Minibinder design review: a bacterial RNA polymerase sigma-70 region 2 domain-containing protein

Target sequence: MTDIFIPRDKVEHQESAELNSLLKLFQKRLYRTALILTKSPHAARDLLQEVYLRARQEYQQLTPNTHFGLWLSQLLINIHLGRTERLSNC

Starting binder: DDDDEELIDELLEAAARGEAQNIRDVLNIFQRLKRRIEGRADQGIISPRRADKLLDRLEEILVEAVEIVVRRERRRRRRRRRR

Modelled complex:
């Protein structure tokens, strides 16, 4: 039996506040990396919005010992690569 | 302690020196290093505290390596455009 199963909305309120604080801590680094990847401030902001969306969806699945900065950086880079490949498929 | 840090530095230098030509190459090297550090922590070879320090450094290295390969690509494009 999984620890947390279906109704995630109650947990989401608490996790959103924690996650938002963590995202603010790394925001400048993430934006700099996004700008390097996309070469455009507009595209960099779009990429970050997707990173934040995916982070909110996946945050509940992280273990307490997850290295958060590394997780975010890897997520950012993976989303970027997937976007460049997925755009031709959609 | 020092042996693990030297290993990460050696792999970083190899990745930055030219074994990583693009972002996907950087990610491949990064994933091997991350799995190694996490595996060593899972096996009790290194402490959780030491694994955290190594992962901190690995994150910095990941971002630096991405920046290097992207800037190298930009320089190659600018030189071609000036011709």
């Amino acid at each position: 039996m999984t620890d947390i199963f279906i109704p995630r909305d109650k947990v989401e309120h608490q996790e959103s506040a924690e996650l938002n604080s963590l995202l603010k801590l790394f925001q400048k680094r993430l934006y700099r990396t996004a700008l390097i990847l996309t070469k455009s401030p507009h595209a960099a902001r779009d990429l970050l919005q997707e990173v934040y969306l995916r982070a909110r969806q996946e945050y509940q699945q992280l273990t307490p010992n997850t290295h958060f900065g590394l997780w975010l950086s890897q997520l950012l880079i993976n989303i970027h690569l997937g976007r460049t490949e997925r755009l031709s498929n959609c | 302690d020092d042996d693990d840090e030297e290993l990460i530095d050696e792999l970083l230098e190899a990745a930055a020196r030219g074994e990583a030509q693009n972002i996907r190459d950087v990610l491949n090297i990064f994933q091997r290093l991350k799995r190694r550090i996490e595996g060593r922590a899972d096996q009790g070879i290194i402490s959780p505290r030491r694994a955290d320090k190594l992962l901190d450094r690995l994150e910095e290295i990941l971002v630096e390596a991405v920046e290097i390969v992207v800037r190298r690509e930009r320089r190659r494009r600018r030189r071609r455009r000036r011709r």

The site is mostly helical. Binder helix 2 lies against target L70, Q74, I77, L81 and E85, while helix 3 runs from target H67 past S73 and R29 to I36 and K39. All structures and binding outcomes here are computed, with no affinity measurements behind them. Every change is to the binder, and each step is compared with the baseline, the best design up to that point.

Step 1. I23->T + D52->E. I23 rests against target L81, and D52 grazes target H67. Predicted binding is weaker. T23 still meets L81, and E52 stays at the margin. A smaller, more polar threonine may cover the leucine less well, though the contacts show little difference.

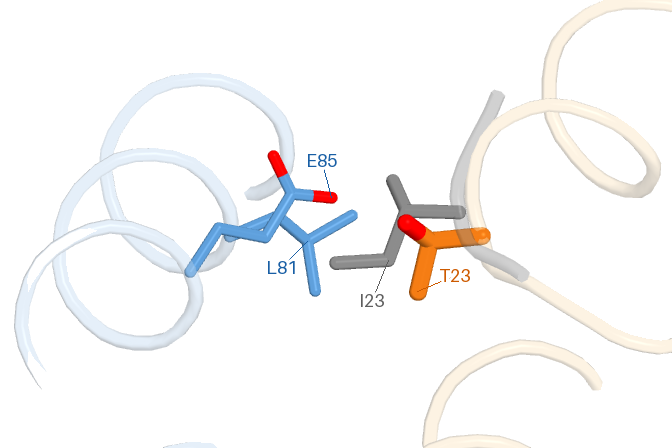
I23->T near target L81 and E85, with the old binder laid onto the new pose, the old side chain gray, the new one orange and target residues blue. The close-ups each come from a single predicted structure, whose polar contacts are dashed; a bond that most other predictions lack is treated as absent in the text.

Step 2. L62->V + R77->K. L62 sits against target I77, while R77 has no lasting contact. The variant scores below the baseline. V62 hardly reaches I77, K77 stays free, and binder E59 loses its hydrogen bond to target S73. Valine is probably too short here.

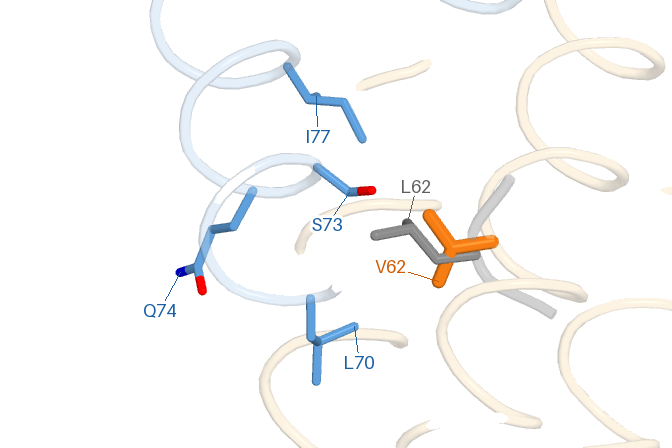
L62->V with target L70, S73, Q74 and I77.

Step 3. D2->E + E59->D. D2 is off the interface. E59 forms a salt bridge with target R29, hydrogen-bonds to S73 and lies against G69 and L70. Predicted affinity is essentially unchanged. E2 stays free, and D59 keeps all but the G69 contact, so a shorter acid seems adequate.

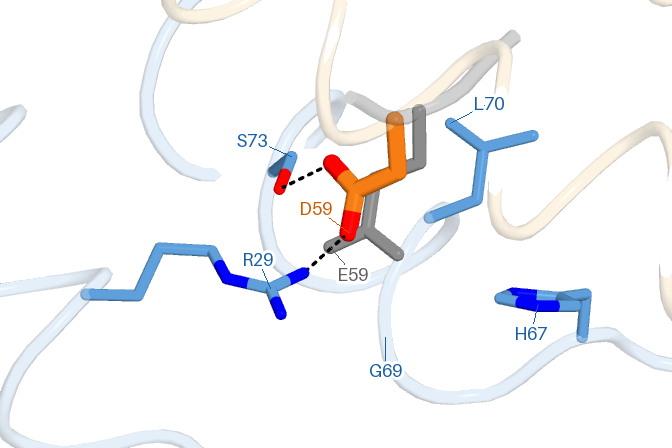
E59->D with target R29, G69, L70 and S73.

Step 4. L55->I + E59->G. L55 leans on target H67 and L70, beside the polar contacts of E59. The pair is less likely to bind, by the model, and its placement is uncertain. Glycine removes the side chain that bonds to target S73, and both new residues favor helices less, so either could contribute.

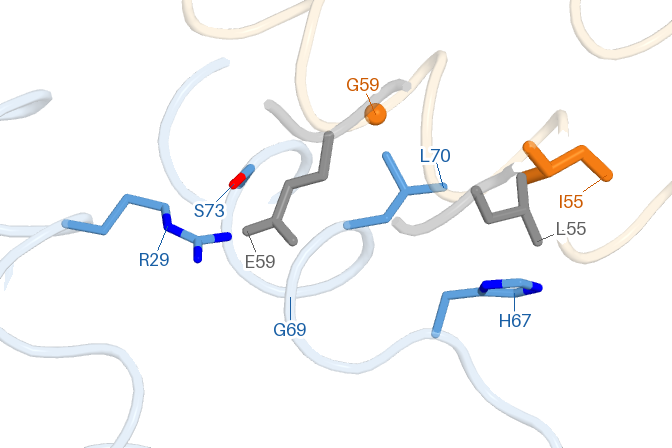
E59->G + L55->I with target R29, H67, L70 and S73.

Step 5. R24->W + V63->Y. R24 lies along target L81 and pairs with E85, while V63 brushes target T33 and S73. Predicted affinity is far lower. No reliable binding arrangement emerges. Tryptophan cannot form the salt bridge, and tyrosine may be too bulky at 63.

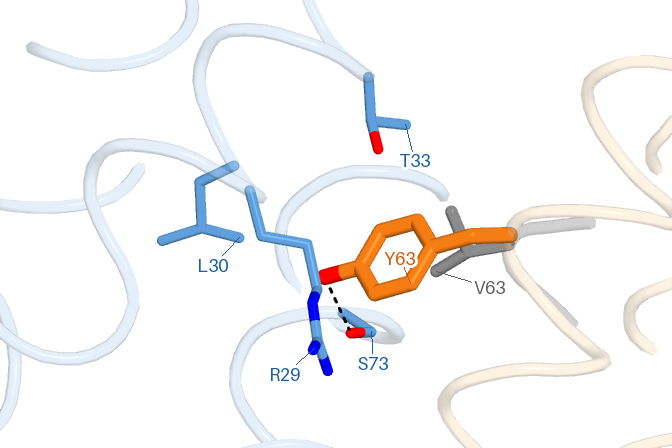
V63->Y with target R29, L30, T33 and S73.

Step 6. I23->N + R24->Q. Both original residues cover target L81, and R24 also pairs with E85. This design scores far below the baseline, and the model cannot place it with confidence. Losing nonpolar cover and the charge pair together plausibly loosens this end of the interface.

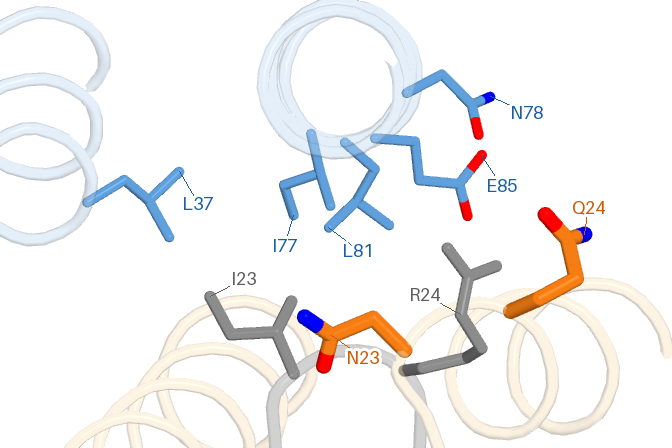
I23->N + R24->Q with target I77, L81 and E85.

Step 7. E59->K + L62->K. E59 engages target R29 and S73, and L62 meets target I77. Predicted binding is much weaker, with no dependable geometry. The likely costs are a positive charge near R29 and another where leucine met a hydrophobic surface.

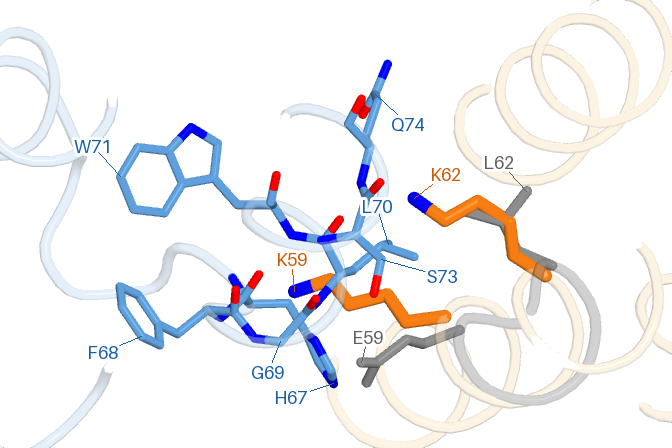
E59->K + L62->K near target G69, L70, S73 and Q74, with the variant laid onto the earlier design's pose.

Step 8. D52->N + E59->N. D52 is at the edge of target H67, and E59 bridges to target R29 and bonds to S73. Predicted affinity is higher, and both changes enter the baseline. N52 remains peripheral. N59 gives up the salt bridge, keeps S73 and L70, and hydrogen-bonds to the target G69 backbone. Unlike a carboxylate, an amide can donate a hydrogen bond, which may explain the gain.

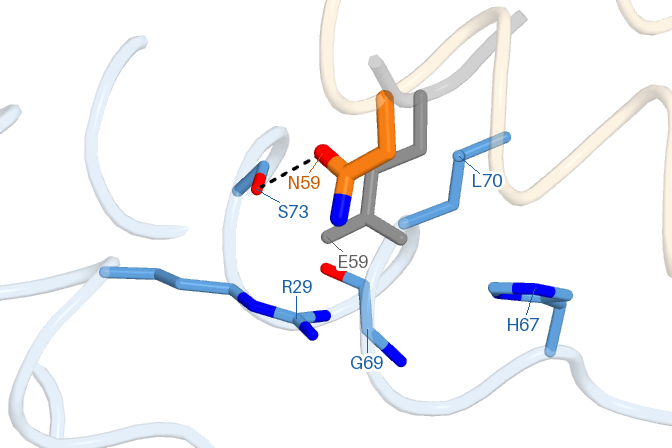
E59->N with target R29, G69, L70 and S73.

Step 9. Q31->H + D56->Q. Q31 skims target Q74, and D56 hydrogen-bonds to target H67. By the model, the variant is much less likely to bind. H31 has no stable contact and Q56 only grazes H67, although binder V70 gains contact with target I36. The lost H67 bond is a plausible cause.

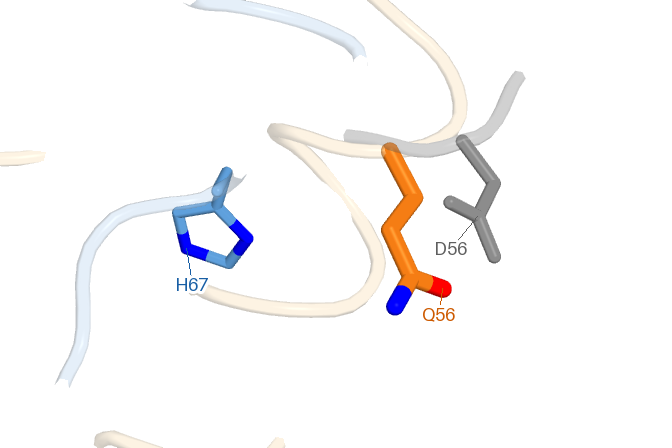
D56->Q with target H67.

Step 10. F30->V + N59->Q. F30 rests on target L70 and Q74, and N59 bonds to target G69 and S73. The result scores above the baseline and replaces it. V30 makes only slight contact, while Q59 keeps its hydrogen bonds and fits closer against G69. Binder R24 gains target N78 and L81, and L27 gains Q74. Removing the ring may let helix 2 settle, but the longer amide could matter as much.

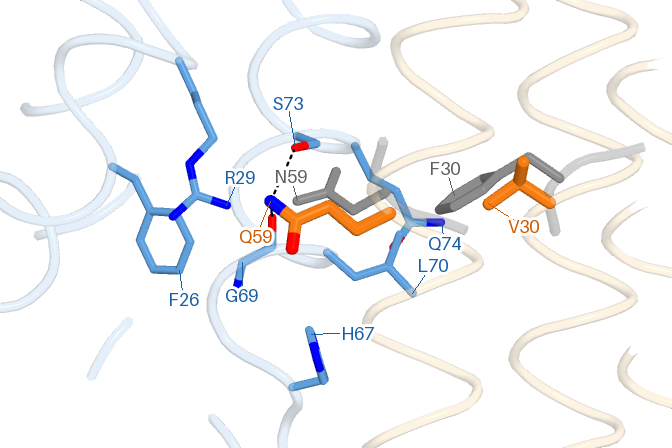
N59->Q + F30->V with target G69, L70, S73 and Q74.

Step 11. D56->E + L62->Y. D56 hydrogen-bonds to target H67 through side chain and backbone, and L62 contacts target S73 and I77. Predicted binding is far weaker. E56 loses the side-chain bond. Y62 spreads onto target L70 and Q74, but binder L27 loses Q74 and I77, and R24 loses N78. The ring may wedge helix 2 away.

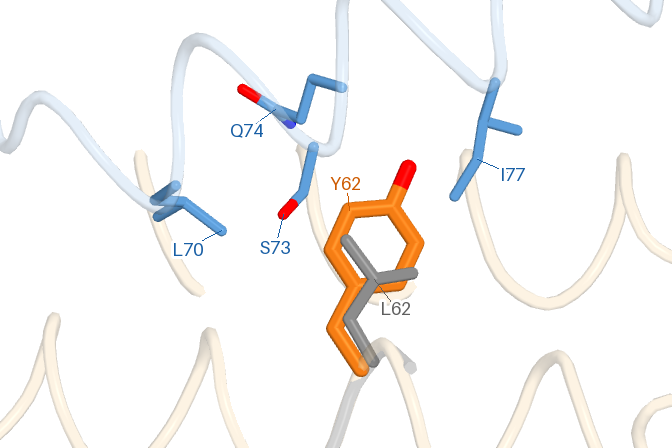
L62->Y with target L70, S73, Q74 and I77.

Step 12. R24->Y + D56->T. R24 engages target N78, L81 and E85, and D56 bonds to target H67. The design scores level with the baseline, which stays. Y24 covers L81 and hydrogen-bonds to E85, and T56 preserves the H67 bonds, though binder L27 and L55 lose some packing. Hydrogen bonding apparently can stand in for charge at both positions.

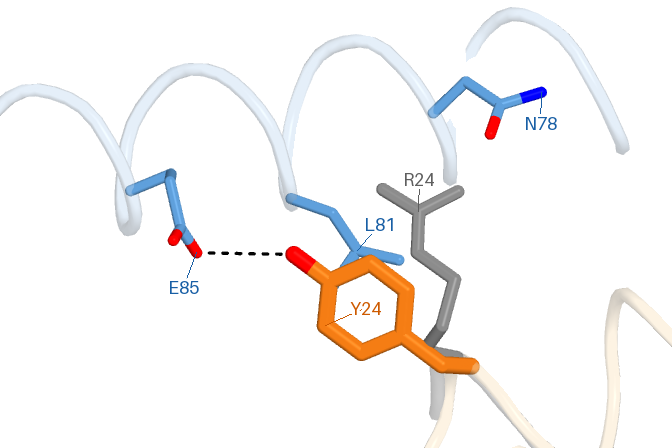
R24->Y with target N78, L81 and E85.

Step 13. P48->R + V63->L. P48 makes no regular contact, and V63 only just reaches target T33 and S73. The model rates this pair more likely to bind, so it becomes the baseline. L63 sits firmly against both residues, R48 brushes target N65, and binder L62 gains target Q74. Leucine seems to fill spare room, and replacing proline may also steady helix 3.

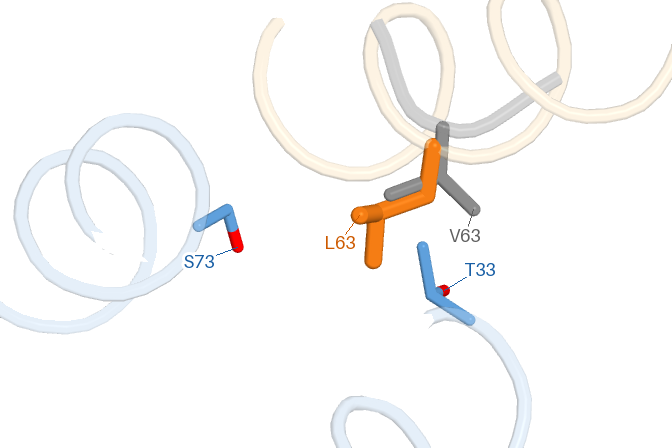
V63->L with target T33 and S73.

Step 14. K34->A + L62->I. K34 lies on target L70 and hydrogen-bonds to Q74, while L62 spans target S73, Q74 and I77. Predicted affinity is much lower. A34 scarcely reaches the target, and I62 retains only I77. Binder Q31 also loses its Q74 bond, and L63 its S73 contact. Both changes probably erode the fit around Q74.

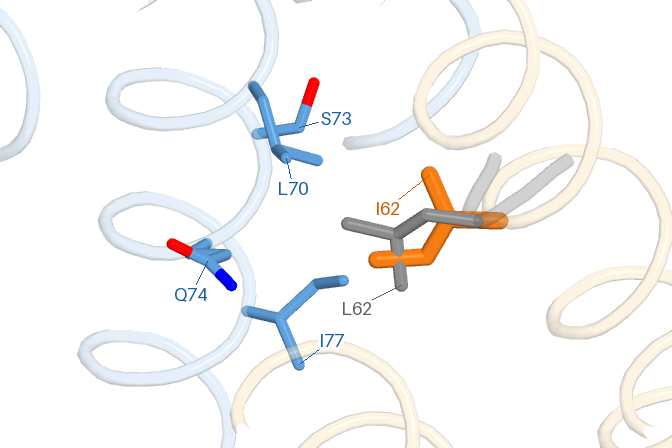
L62->I with target L70, S73, Q74 and I77.

Step 15. A20->V + E60->D. A20 is in a loop without steady target contact, and E60 forms a salt bridge with target R29. Predicted binding is stronger, and both changes are carried forward. V20 stays off the target, and D60 only grazes R29. The contacts do not explain the gain.

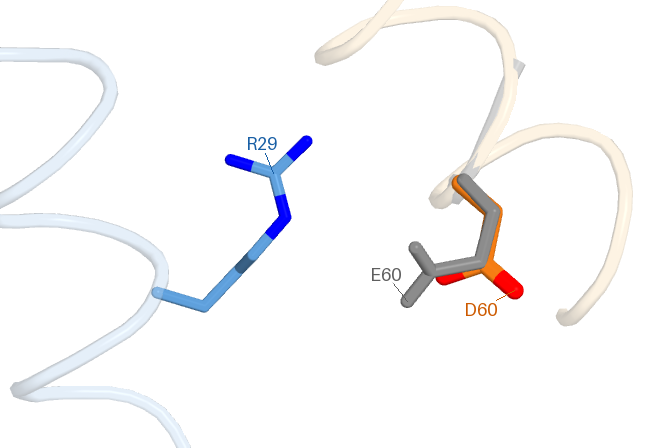
E60->D with target R29.

Step 16. K53->Q + D56->T. K53 is clear of the target, and D56 hydrogen-bonds to target H67. Predicted affinity holds about steady, and the baseline remains. Q53 stays free, while T56 bonds to H67 through side chain and backbone. As in step 12, a short polar residue appears sufficient.

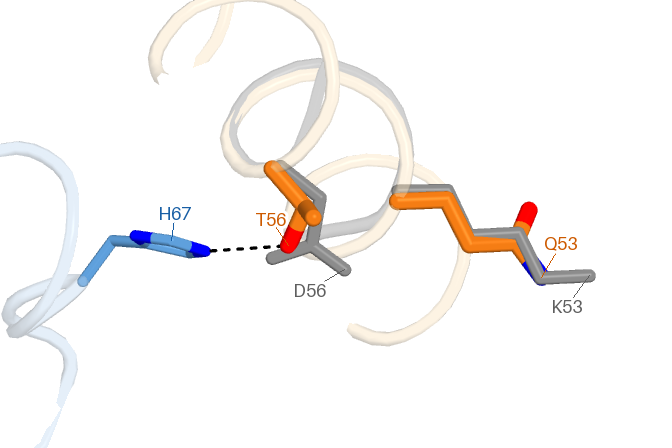
D56->T + K53->Q with target H67.

Step 17. A51->E + R82->A. Neither residue has a consistent target contact. The variant scores about the same as the baseline and is not kept. E51 and A82 also stay off the interface, which probably explains the tolerance.

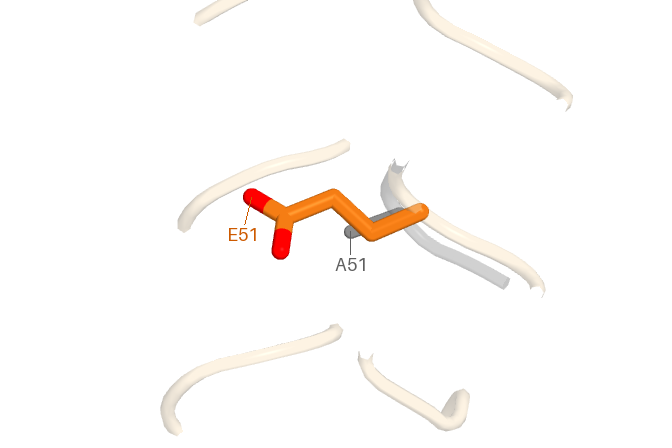
A51->E, with no target residue close enough to draw.

Step 18. L27->P + L55->M. L27 contacts target Q74 and I77, and L55 contacts target H67 and L70. Predicted binding is weaker. P27 keeps only I77, M55 keeps only H67, and binder V70 loses target I36. Proline may distort helix 2, while methionine seems to cover L70 less well.

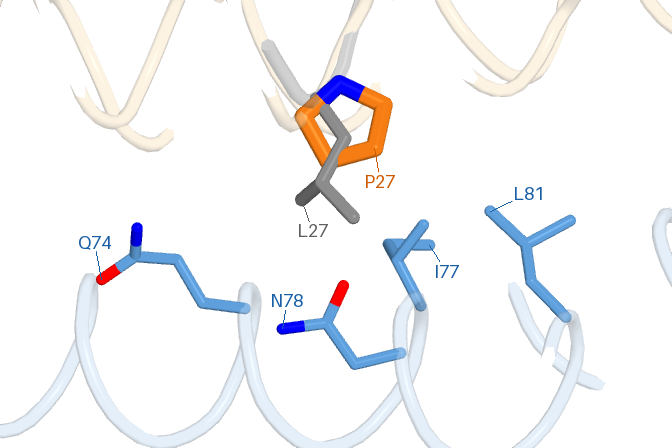
L27->P with target Q74, I77, N78 and L81.

The best design comes from step 15 and carries A20->V + F30->V + P48->R + D52->N + E59->Q + E60->D + V63->L. Its predicted binding is far stronger than the starting binder's, and its interface is modelled with confidence.

Final binder: DDDDEELIDELLEAAARGEVQNIRDVLNIVQRLKRRIEGRADQGIISRRRANKLLDRLQDILLEAVEIVVRRERRRRRRRRRR

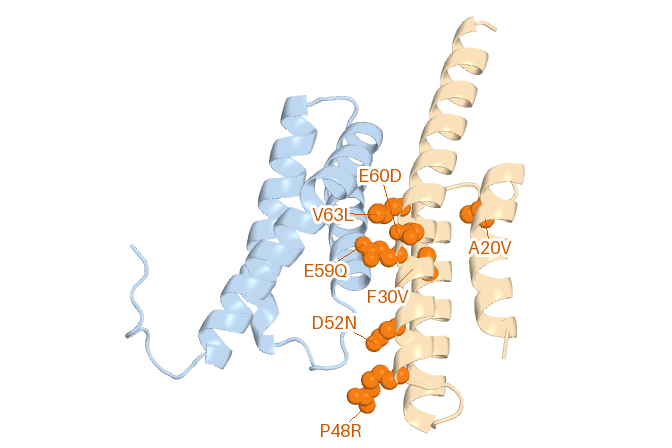
The whole final complex, with the target pale blue, the binder pale orange and side chains that differ from the start as orange spheres.

Because changes came in pairs, preferences at single positions are inferences. At the center, the predictions favor an amide at binder 59, bonding to target S73 and the G69 backbone; salt bridges to target R29 appear dispensable. They favor leucine at binder 62 against target S73 and Q74, and at 63 against target R29, L30, T33 and S73. Binder L55 and L58 cover target L70, and a short hydrogen-bonding residue at 56, aspartate or threonine, suits target H67.

On helix 2, the predictions favor hydrophobic I23 and L27 against target L81 and I77, arginine or tyrosine at 24 to reach target E85, and Q31 and K34 bonding to target Q74. Valine suffices at binder 30. Farther along helix 3, at positions never varied, binder E67 engages target R32 and T33, V66 meets target I77, and V70, R71 and R74 surround target I36.

The predictions argue against any tested replacement of the binder's L62 or L55, polar residues at 23, tryptophan or glutamine at 24, proline at 27, and histidine at 31 or alanine at 34. They also disfavor longer side chains at 56, glycine or lysine at 59, and tyrosine at 63.